# Replacements in a minibinder against a Frankiaceae HEPN domain-containing protein

The starting design was a helical minibinder of 65 residues: MTLIEEAKDLLEKVGDSPDLEFIINAARYMVEAAEDEEPTDDQRRALEEALEVLRDHVEELEKRQ

Its target was a HEPN domain-containing protein from Frankiaceae, or possibly one domain of it: MSVMTPLEWQSVASERSRDAEVLHQAERSLAAAYMAWYTVECLAKALIAARGGTPPTGSGAGHDLALLLDLAGFRRSDFSVDIRTHYEQRTVGMRYEYEGTERHREQFRAAVDLAGRLTTRLRRVSARRDR

Structure prediction before any mutation:
């Protein structure tokens, strides 16, 4: 489709986050985590675009969280080993797993944390441009 | 005041701020998780970062009163 602005990416992220919240409250931890990772993808793409880059949107690179975070300006040292483990282990294969494992709840919490950290960076980029 | 107690206080005061949606969510779900389990070191650090933003926002809101 057309190239999206940072605000459009943030709007999609908000929609996916609301989906994730509904699923989390219904104790659908796998689906909640899956949607929360989409929130992170969208926010990373928003940040890439806000920094003047072109976020990847293809089926491979567009879903590679480690790549997206790198392009968004994060270093691996910005994250603990635990957080890196979660986002590096998130794959499309997650959709074939069964519901109810503690790993899915941990995935959800990691994704929500990353969304907050991405938003902090987006606010800093926006503040710099307004100066 | 404990980190969790401060988080609950700030979340109540910050209200609905779309600009901070994801930061509020991060703090809220961390508080929720803490009801069942002790937070990990990562979770504590993430919460501390979120609360720095929320503190600043609440201070700005209180100045407008």
């Amino acid at each position: 489709m057309s190239v999206m602005t940072p605000l459009e990416w943030q709007s999609v992220a908000s929609e996916r986050s609301r989906d994730a919240e509904v699923l989390h409250q219904a104790e659908r931890s796998l689906a909640a985590a899956y949607m929360a990772w989409y929130t992170v993808e969208c926010l990373a793409k928003a940040l890439i675009a806000a920094r003047g880059g072109t976020p990847p949107t293809g089926s491979g690179a567009g879903h590679d969280l480690a790549l997206l975070l790198d392009l968004a300006g994060f270093r691996r040292s910005d994250f603990s080993v635990d957080i890196r483990t979660h986002y590096e282990q998130r794959t499309v294969g997650m959709r074939y797993e069964y519901e109810g494992t503690e790993r899915h709840r941990e995935q959800f919490r990691a994704a929500v944390d990353l969304a907050g950290r991405l938003t902090t960076r987006l606010r800093r980029v926006s503040a710099r441009r307004d100066r | 005041m404990t980190l969790i107690e401060e988080a609950k206080d700030l979340l109540e005061k910050v209200g609905d701020s779309p600009d901070l949606e994801f930061i509020i969510n991060a703090a809220r779900y961390m508080v929720e998780a803490a009801e069942d389990e002790e937070p990990t070191d990562d979770q504590r650090r993430a919460l501390e970062e979120a609360l720095e933003v929320l503190r600043d926002h609440v201070e700005e809101l209180e100045k407008r009163q």

Every structure described here, and every gain or loss in binding, was computed rather than measured.

The binder sat on the target mainly through helix 2. Its F22 nestled among target A13, S14, S17, T39, L43 and A115, while I23, A26 and Y29 followed the target stretch from T119 back to F108. Around this strip, binder D19, R28 and E49 formed salt bridges with target R123, E21 and R117, respectively. This design was the first incumbent, the best so far, on which new designs were built.

## Design 1: F22Y and Y29M

F22Y with Y29M amounted to a large predicted setback. Binder F22 had occupied a partly nonpolar pocket, and Y29 had rested against target H24, F108 and V112. The replacements added a hydroxyl to one ring and removed the other ring. The variant could not be placed reliably, and neither replacement could be singled out.

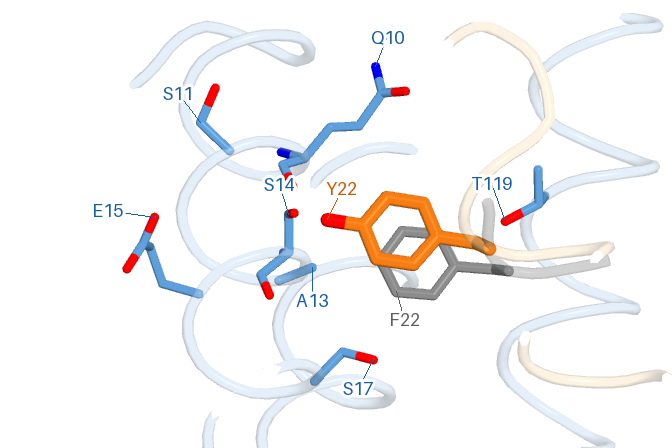
F22Y laid onto the earlier pose, with the old side chain gray, the new one orange and target residues, including A13, S14, S17 and T119, blue. Each close-up shows one of several predicted models, with close polar atoms joined by dashes; the discussion ignores those that don't recur across predictions.

## Design 2: E49Y

With E49Y, the binder was predicted to hold the target far less firmly. E49, on binder helix 3, had paired with target R117. No dependable pose emerged, but a neutral tyrosine cannot supply that charge pairing, which was a plausible cost.

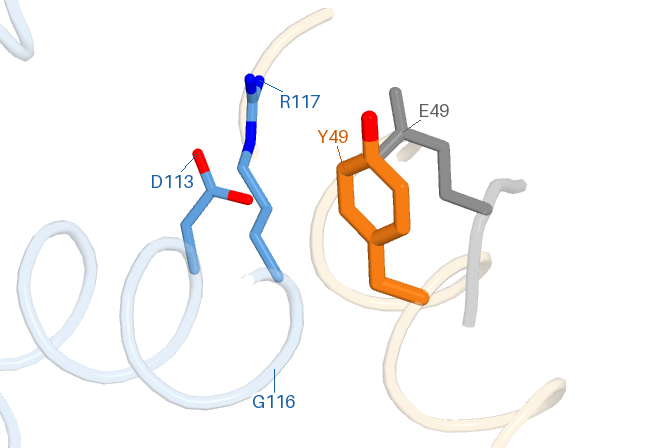
E49Y beside target D113, G116 and R117.

## Design 3: D19V and I23H

In our computational screen, D19V with I23H was predicted to weaken binding greatly. Valine removed the carboxylate that had met target R123, and histidine put a polar ring where I23 had lain against target G116 and T119. Either could have mattered, and the new contacts were uncertain.

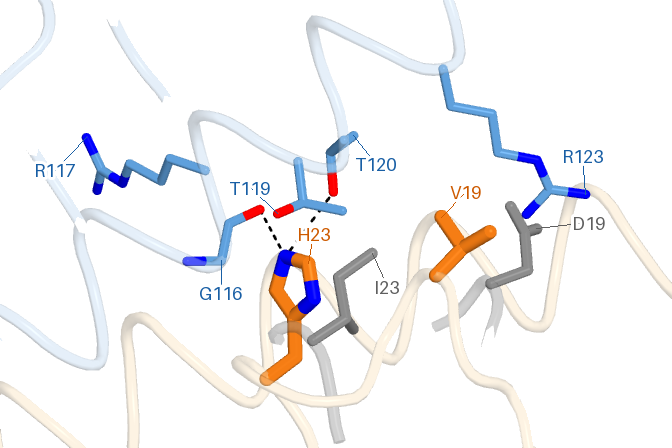
I23H and D19V with target G116, R117, T119, T120 and R123.

## Design 4: L20W

Applied to the incumbent, L20W disfavored predicted binding. Binder L20 had leaned on target R123, the salt-bridge partner of binder D19. A bulky indole may have fitted this corner less well, though the model gave no trustworthy placement to check.

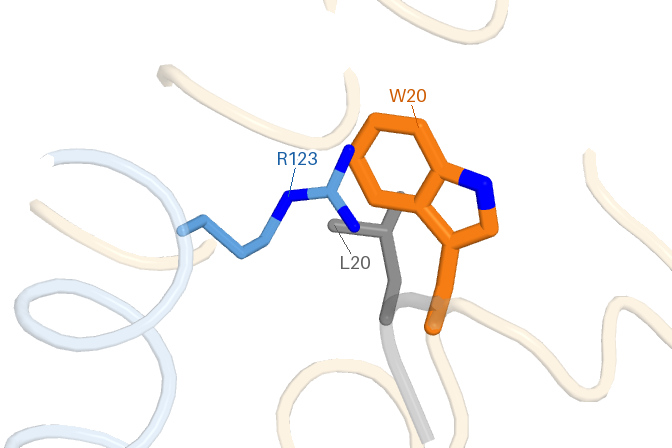
L20W next to target R123.

## Design 5: A33Q and E49Y

Following A33Q and E49Y, computed binding was sharply reduced. Binder A33 had only grazed target R109, whereas E49 had bridged to target R117. The new pose was unresolved. E49Y alone had already produced a large drop, so little could be learned about glutamine at 33.

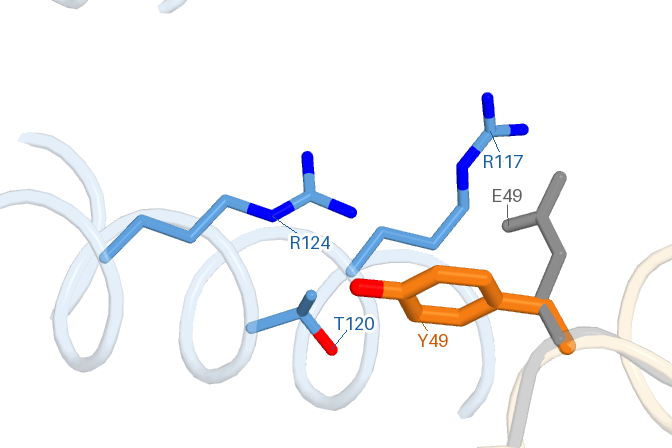
E49Y laid onto the earlier pose, with target R117, T120 and R124.

## Design 6: A26W

The prediction for A26W was a large setback. Binder A26 had sat directly against target V112, midway along the contact strip. A site where a methyl group already reaches the target probably leaves little room for tryptophan, and the variant found no convincing pose.

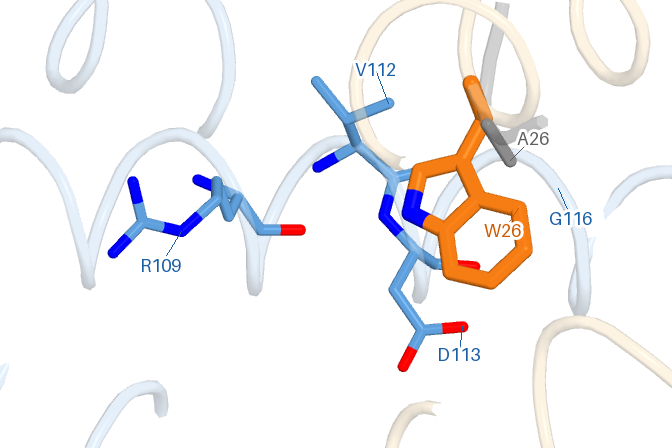
A26W overlaid on the earlier pose, with target R109, V112, D113 and G116.

## Design 7: I23F

With I23F, the modelled binder held the target much less firmly. I23 had fitted against target G116 and T119, where glycine lets a neighboring helix come close. Phenylalanine's contacts could not be established, but it kept the position nonpolar, which suggested a problem of size or shape.

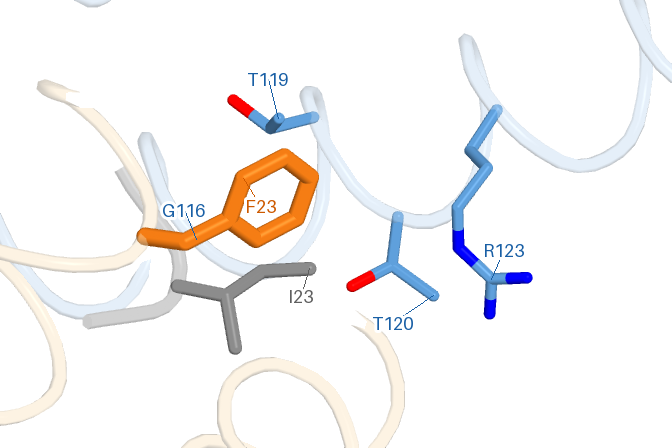
I23F facing target G116, T119, T120 and R123.

## Design 8: L20F and I23V

L20F with I23V was predicted to weaken binding. A ring replaced the leucine beside target R123, and the side chain facing target G116 and T119 lost a carbon. Both were conservative replacements, hinting that exact fit mattered here, but the pose was uncertain and their effects could not be separated.

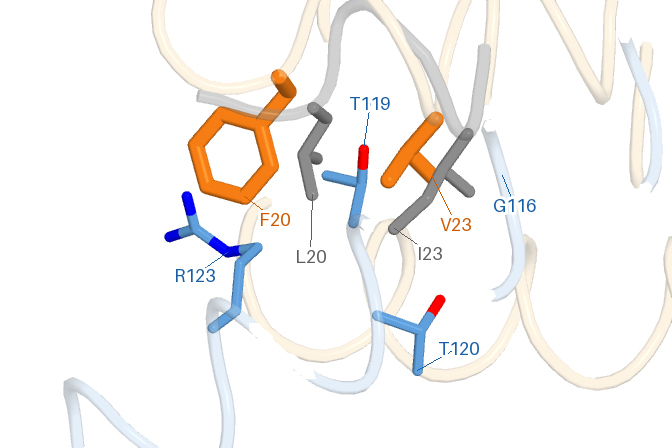
I23V and L20F with target G116, T119, T120 and R123.

## Design 9: E37Y and V53H

Applied together, E37Y and V53H strongly disfavored computed binding. E37, in a binder loop, had lain near the like-charged target E102, and V53 had just brushed target T120 and R123. These contacts did not explain the loss, since removing a repulsion should help, and no reliable new pose was available.

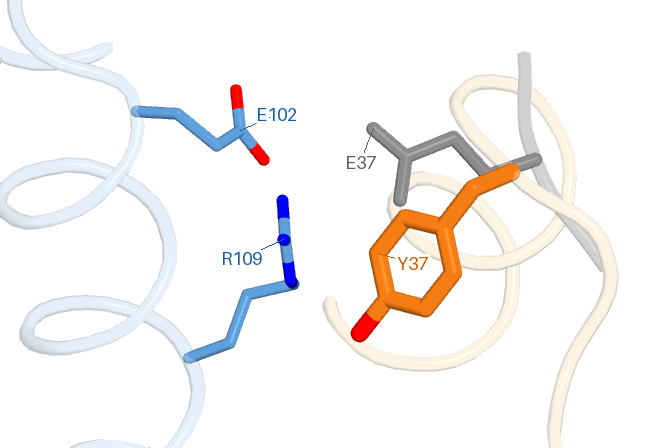
E37Y laid onto the earlier pose, near target E102 and R109.

## Design 10: E21K

Following E21K, predicted binding was enhanced. Binder E21 had hydrogen-bonded to target S14, and the lysine bonded to that residue's backbone. Binder Y29 gained packing and a hydrogen bond with the target's own E21, while F22 traded target S14 for T119. The hydrogen bond from binder N25 to target S17 disappeared, as did the salt bridge from binder R28 to target E21.

Lysine's long, flexible chain can bring a hydrogen-bond donor to a backbone carbonyl, although the benefit may have come from the wider resettling of helix 2. E21K was carried forward in the new incumbent.

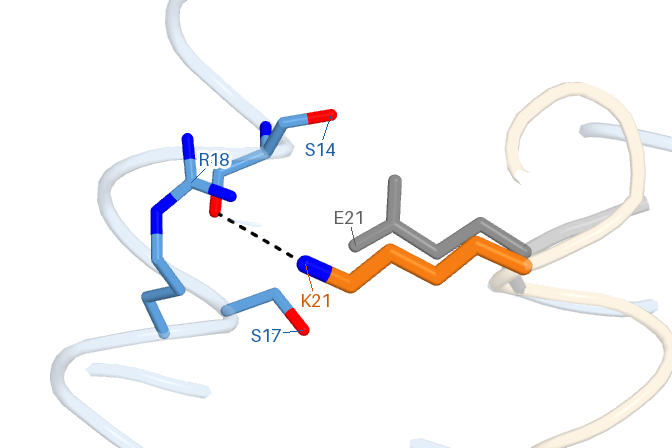
E21K with target S14, S17 and R18.

## Design 11: D19N and F22Y

D19N with F22Y came out as a large computed setback. Asparagine removed the charge that had paired with target R123, and tyrosine added a hydroxyl to the ring lodged near target L43 and A115. The variant had no well-defined pose. F22Y had now featured in two large losses, though each time with another replacement.

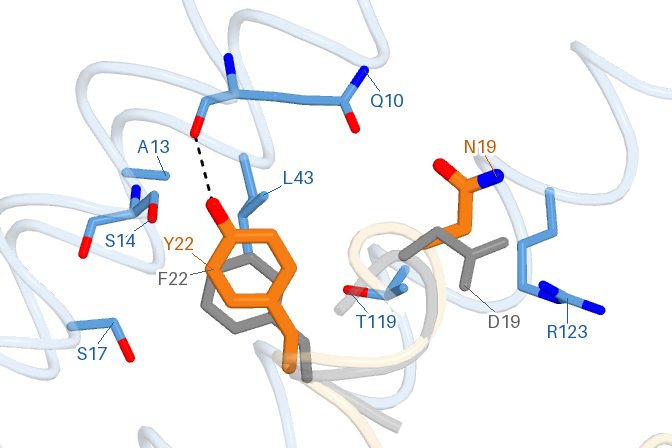
F22Y and D19N with target residues including A13, S17, L43, T119 and R123.

## Design 12: I23T and V53Q

With I23T and V53Q, the binder was expected to grip the target far less firmly. In the incumbent, I23 had contacted target T119 and V53 had rested on target R123. Making both side chains polar may have spoiled that packing, though their new positions were unclear.

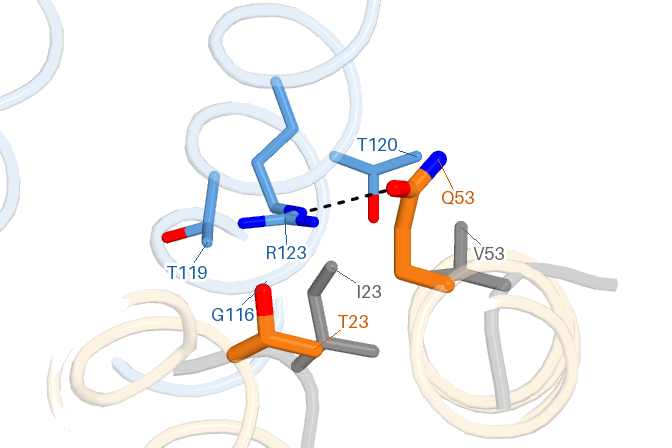
I23T and V53Q with target G116, T119, T120 and R123.

## Design 13: A26W

Screened on the E21K background, A26W was predicted to weaken binding severely. Binder A26 had still been pressed against target V112, and the tryptophan variant again lacked a credible placement. The repeat supported the inference that space here was tight.

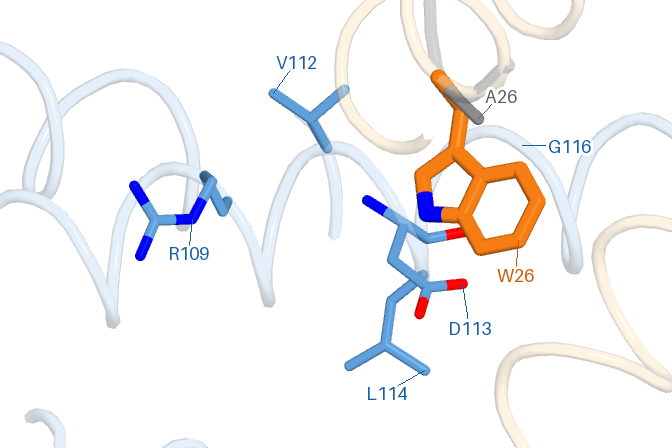
A26W laid onto the earlier pose, with target R109, V112, D113, L114 and G116.

## Design 14: F22T and E52W

Applied to the incumbent, F22T with E52W heavily disfavored modelled binding. Binder F22 had reached target T39, L43 and A115, while E52 had scarcely met target R124. A short threonine may have left the pocket underfilled, but the pose was undetermined and the tryptophan could also have contributed.

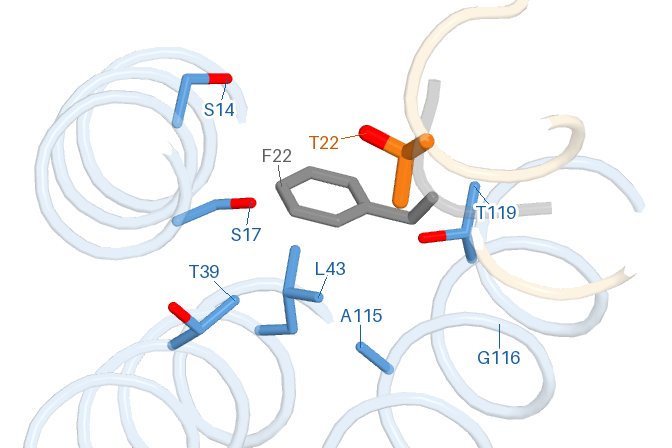
F22T overlaid on the earlier pose, with target residues including T39, L43, A115 and T119.

## Design 15: F22M and Y29E

Following F22M and Y29E, predicted binding fell steeply. Methionine replaced the pocket's flat ring with a flexible chain. Binder Y29 had hydrogen-bonded to target E21 and covered target H24, F108 and V112, so glutamate would have brought negative charge near an acid and a nonpolar patch. Without a secure pose, both explanations stayed tentative.

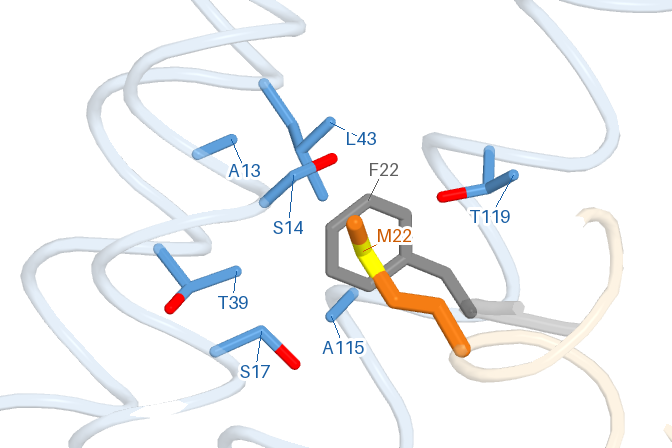
F22M among target A13, S14, S17, T39, L43, A115 and T119.

## Design 16: M30K and A50M

M30K with A50M was a predicted improvement. Binder M30 had hardly reached target D113, whereas K30 formed a salt bridge with it, despite lying near the positive target R117. On helix 3, A50 had made no consistent contact, but the longer M50 lay against target G116 and R117. Binder Q43 also gained a hydrogen bond to target D113, and Y29 lost its packing against target E21.

Both replacements made contacts at underused positions, so either or both could have helped. They joined E21K in the incumbent.

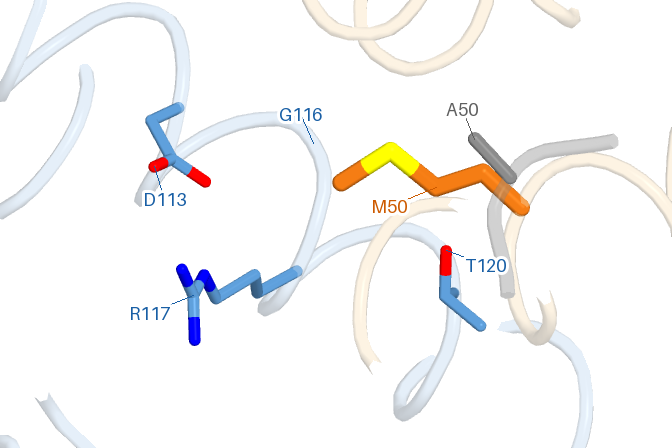
A50M with target D113, G116, R117 and T120.

## Design 17: I23Y

With I23Y, the binder's computed hold on the target was far weaker. I23 had been seated against target T119, and the tyrosine variant could not be positioned with confidence. Together with the phenylalanine and histidine designs, this suggested that a ring suited the site poorly.

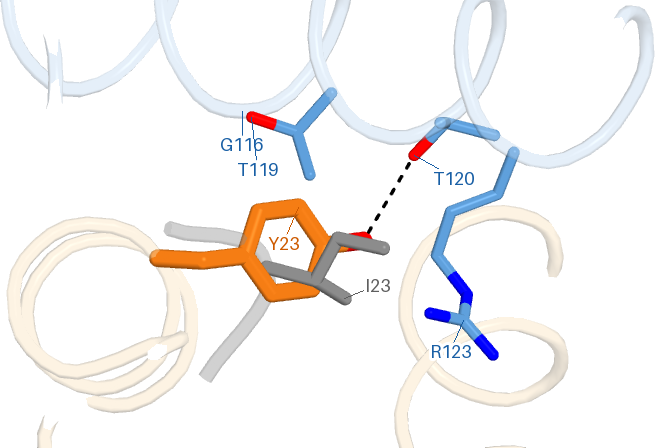
I23Y facing target G116, T119, T120 and R123.

## Design 18: F22H and Y29M

In our screen, F22H with Y29M was predicted to strengthen binding. Binder H22 kept phenylalanine's contacts with target L43 and A115 but gave up A13, S17, T39 and T119. Where Y29 had lain on target F108 and V112, M29 met R109, V112 and D113.

Histidine's compact, polar ring may have suited a pocket lined by both nonpolar and hydroxyl-bearing residues, and flexible methionine may have followed the target helix more closely. The contacts alone did not explain the gain, and neither replacement was tested singly. Y29M had also been part of the large loss in design 1, with a different partner and background. Both replacements were kept.

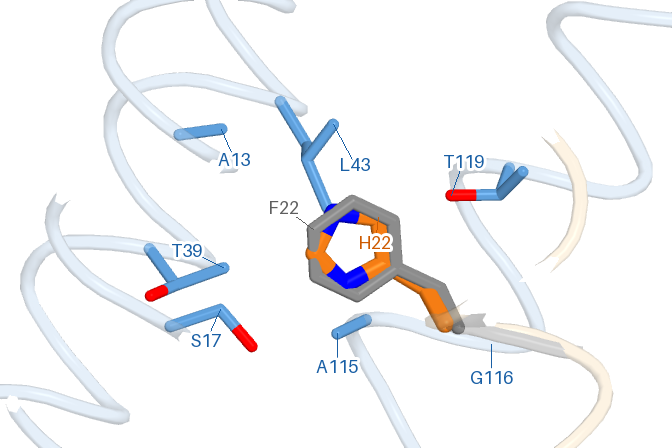
F22H with target A13, S17, T39, L43, A115, G116 and T119.

## The final design

The best design overall was design 18, which carried E21K, F22H, Y29M, M30K and A50M: MTLIEEAKDLLEKVGDSPDLKHIINAARMKVEAAEDEEPTDDQRRALEEMLEVLRDHVEELEKRQ

It was predicted to bind far better than the starting design, and its interface was modelled with confidence. Helix 3 now contributed broadly. Binder D42 formed a salt bridge with target R117, E49 and E52 both paired with target R124, and R45 hydrogen-bonded to the backbone of target D78.

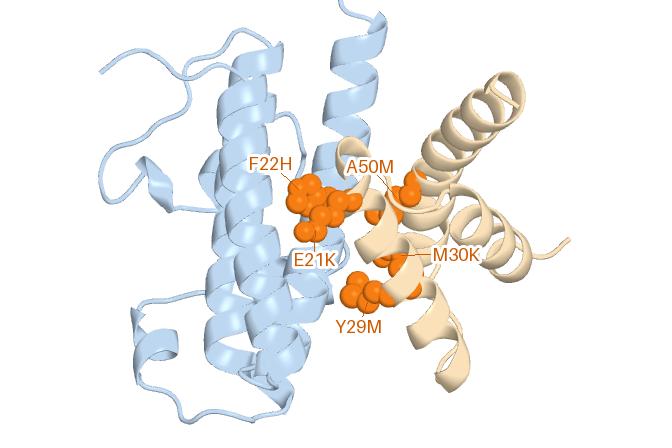
The whole final complex, with the target pale blue, the binder pale orange and the side chains that differ from the start as orange spheres.

## What this target wants from a binder

The predictions favored two binder helices fitted closely along the target stretch from R109 to R124. On helix 2, packing was carried by leucine at 20, a compact ring at 22 reaching target L43 and A115, isoleucine at 23 and a small alanine at 26. Histidine at 22 was favored together with methionine at 29, and lysine was preferred to glutamate at 21. On helix 3, A46, M50 and V53 extended the packing over target G116, R117 and R123.

Around this core, the predictions favored complementary charges: an acid at binder 19 for target R123, lysine at 30 for target D113, and acids at 42, 49 and 52 for target R117 and R124.

The clearest things to avoid, each disfavored as a single replacement, were tryptophan at 20 or 26, phenylalanine or tyrosine at 23, and tyrosine at 49. Neutralizing D19, making 23 or 53 polar, placing glutamate at 29, and using tyrosine, threonine or methionine at 22 were disfavored only in combinations, so those warnings were less certain.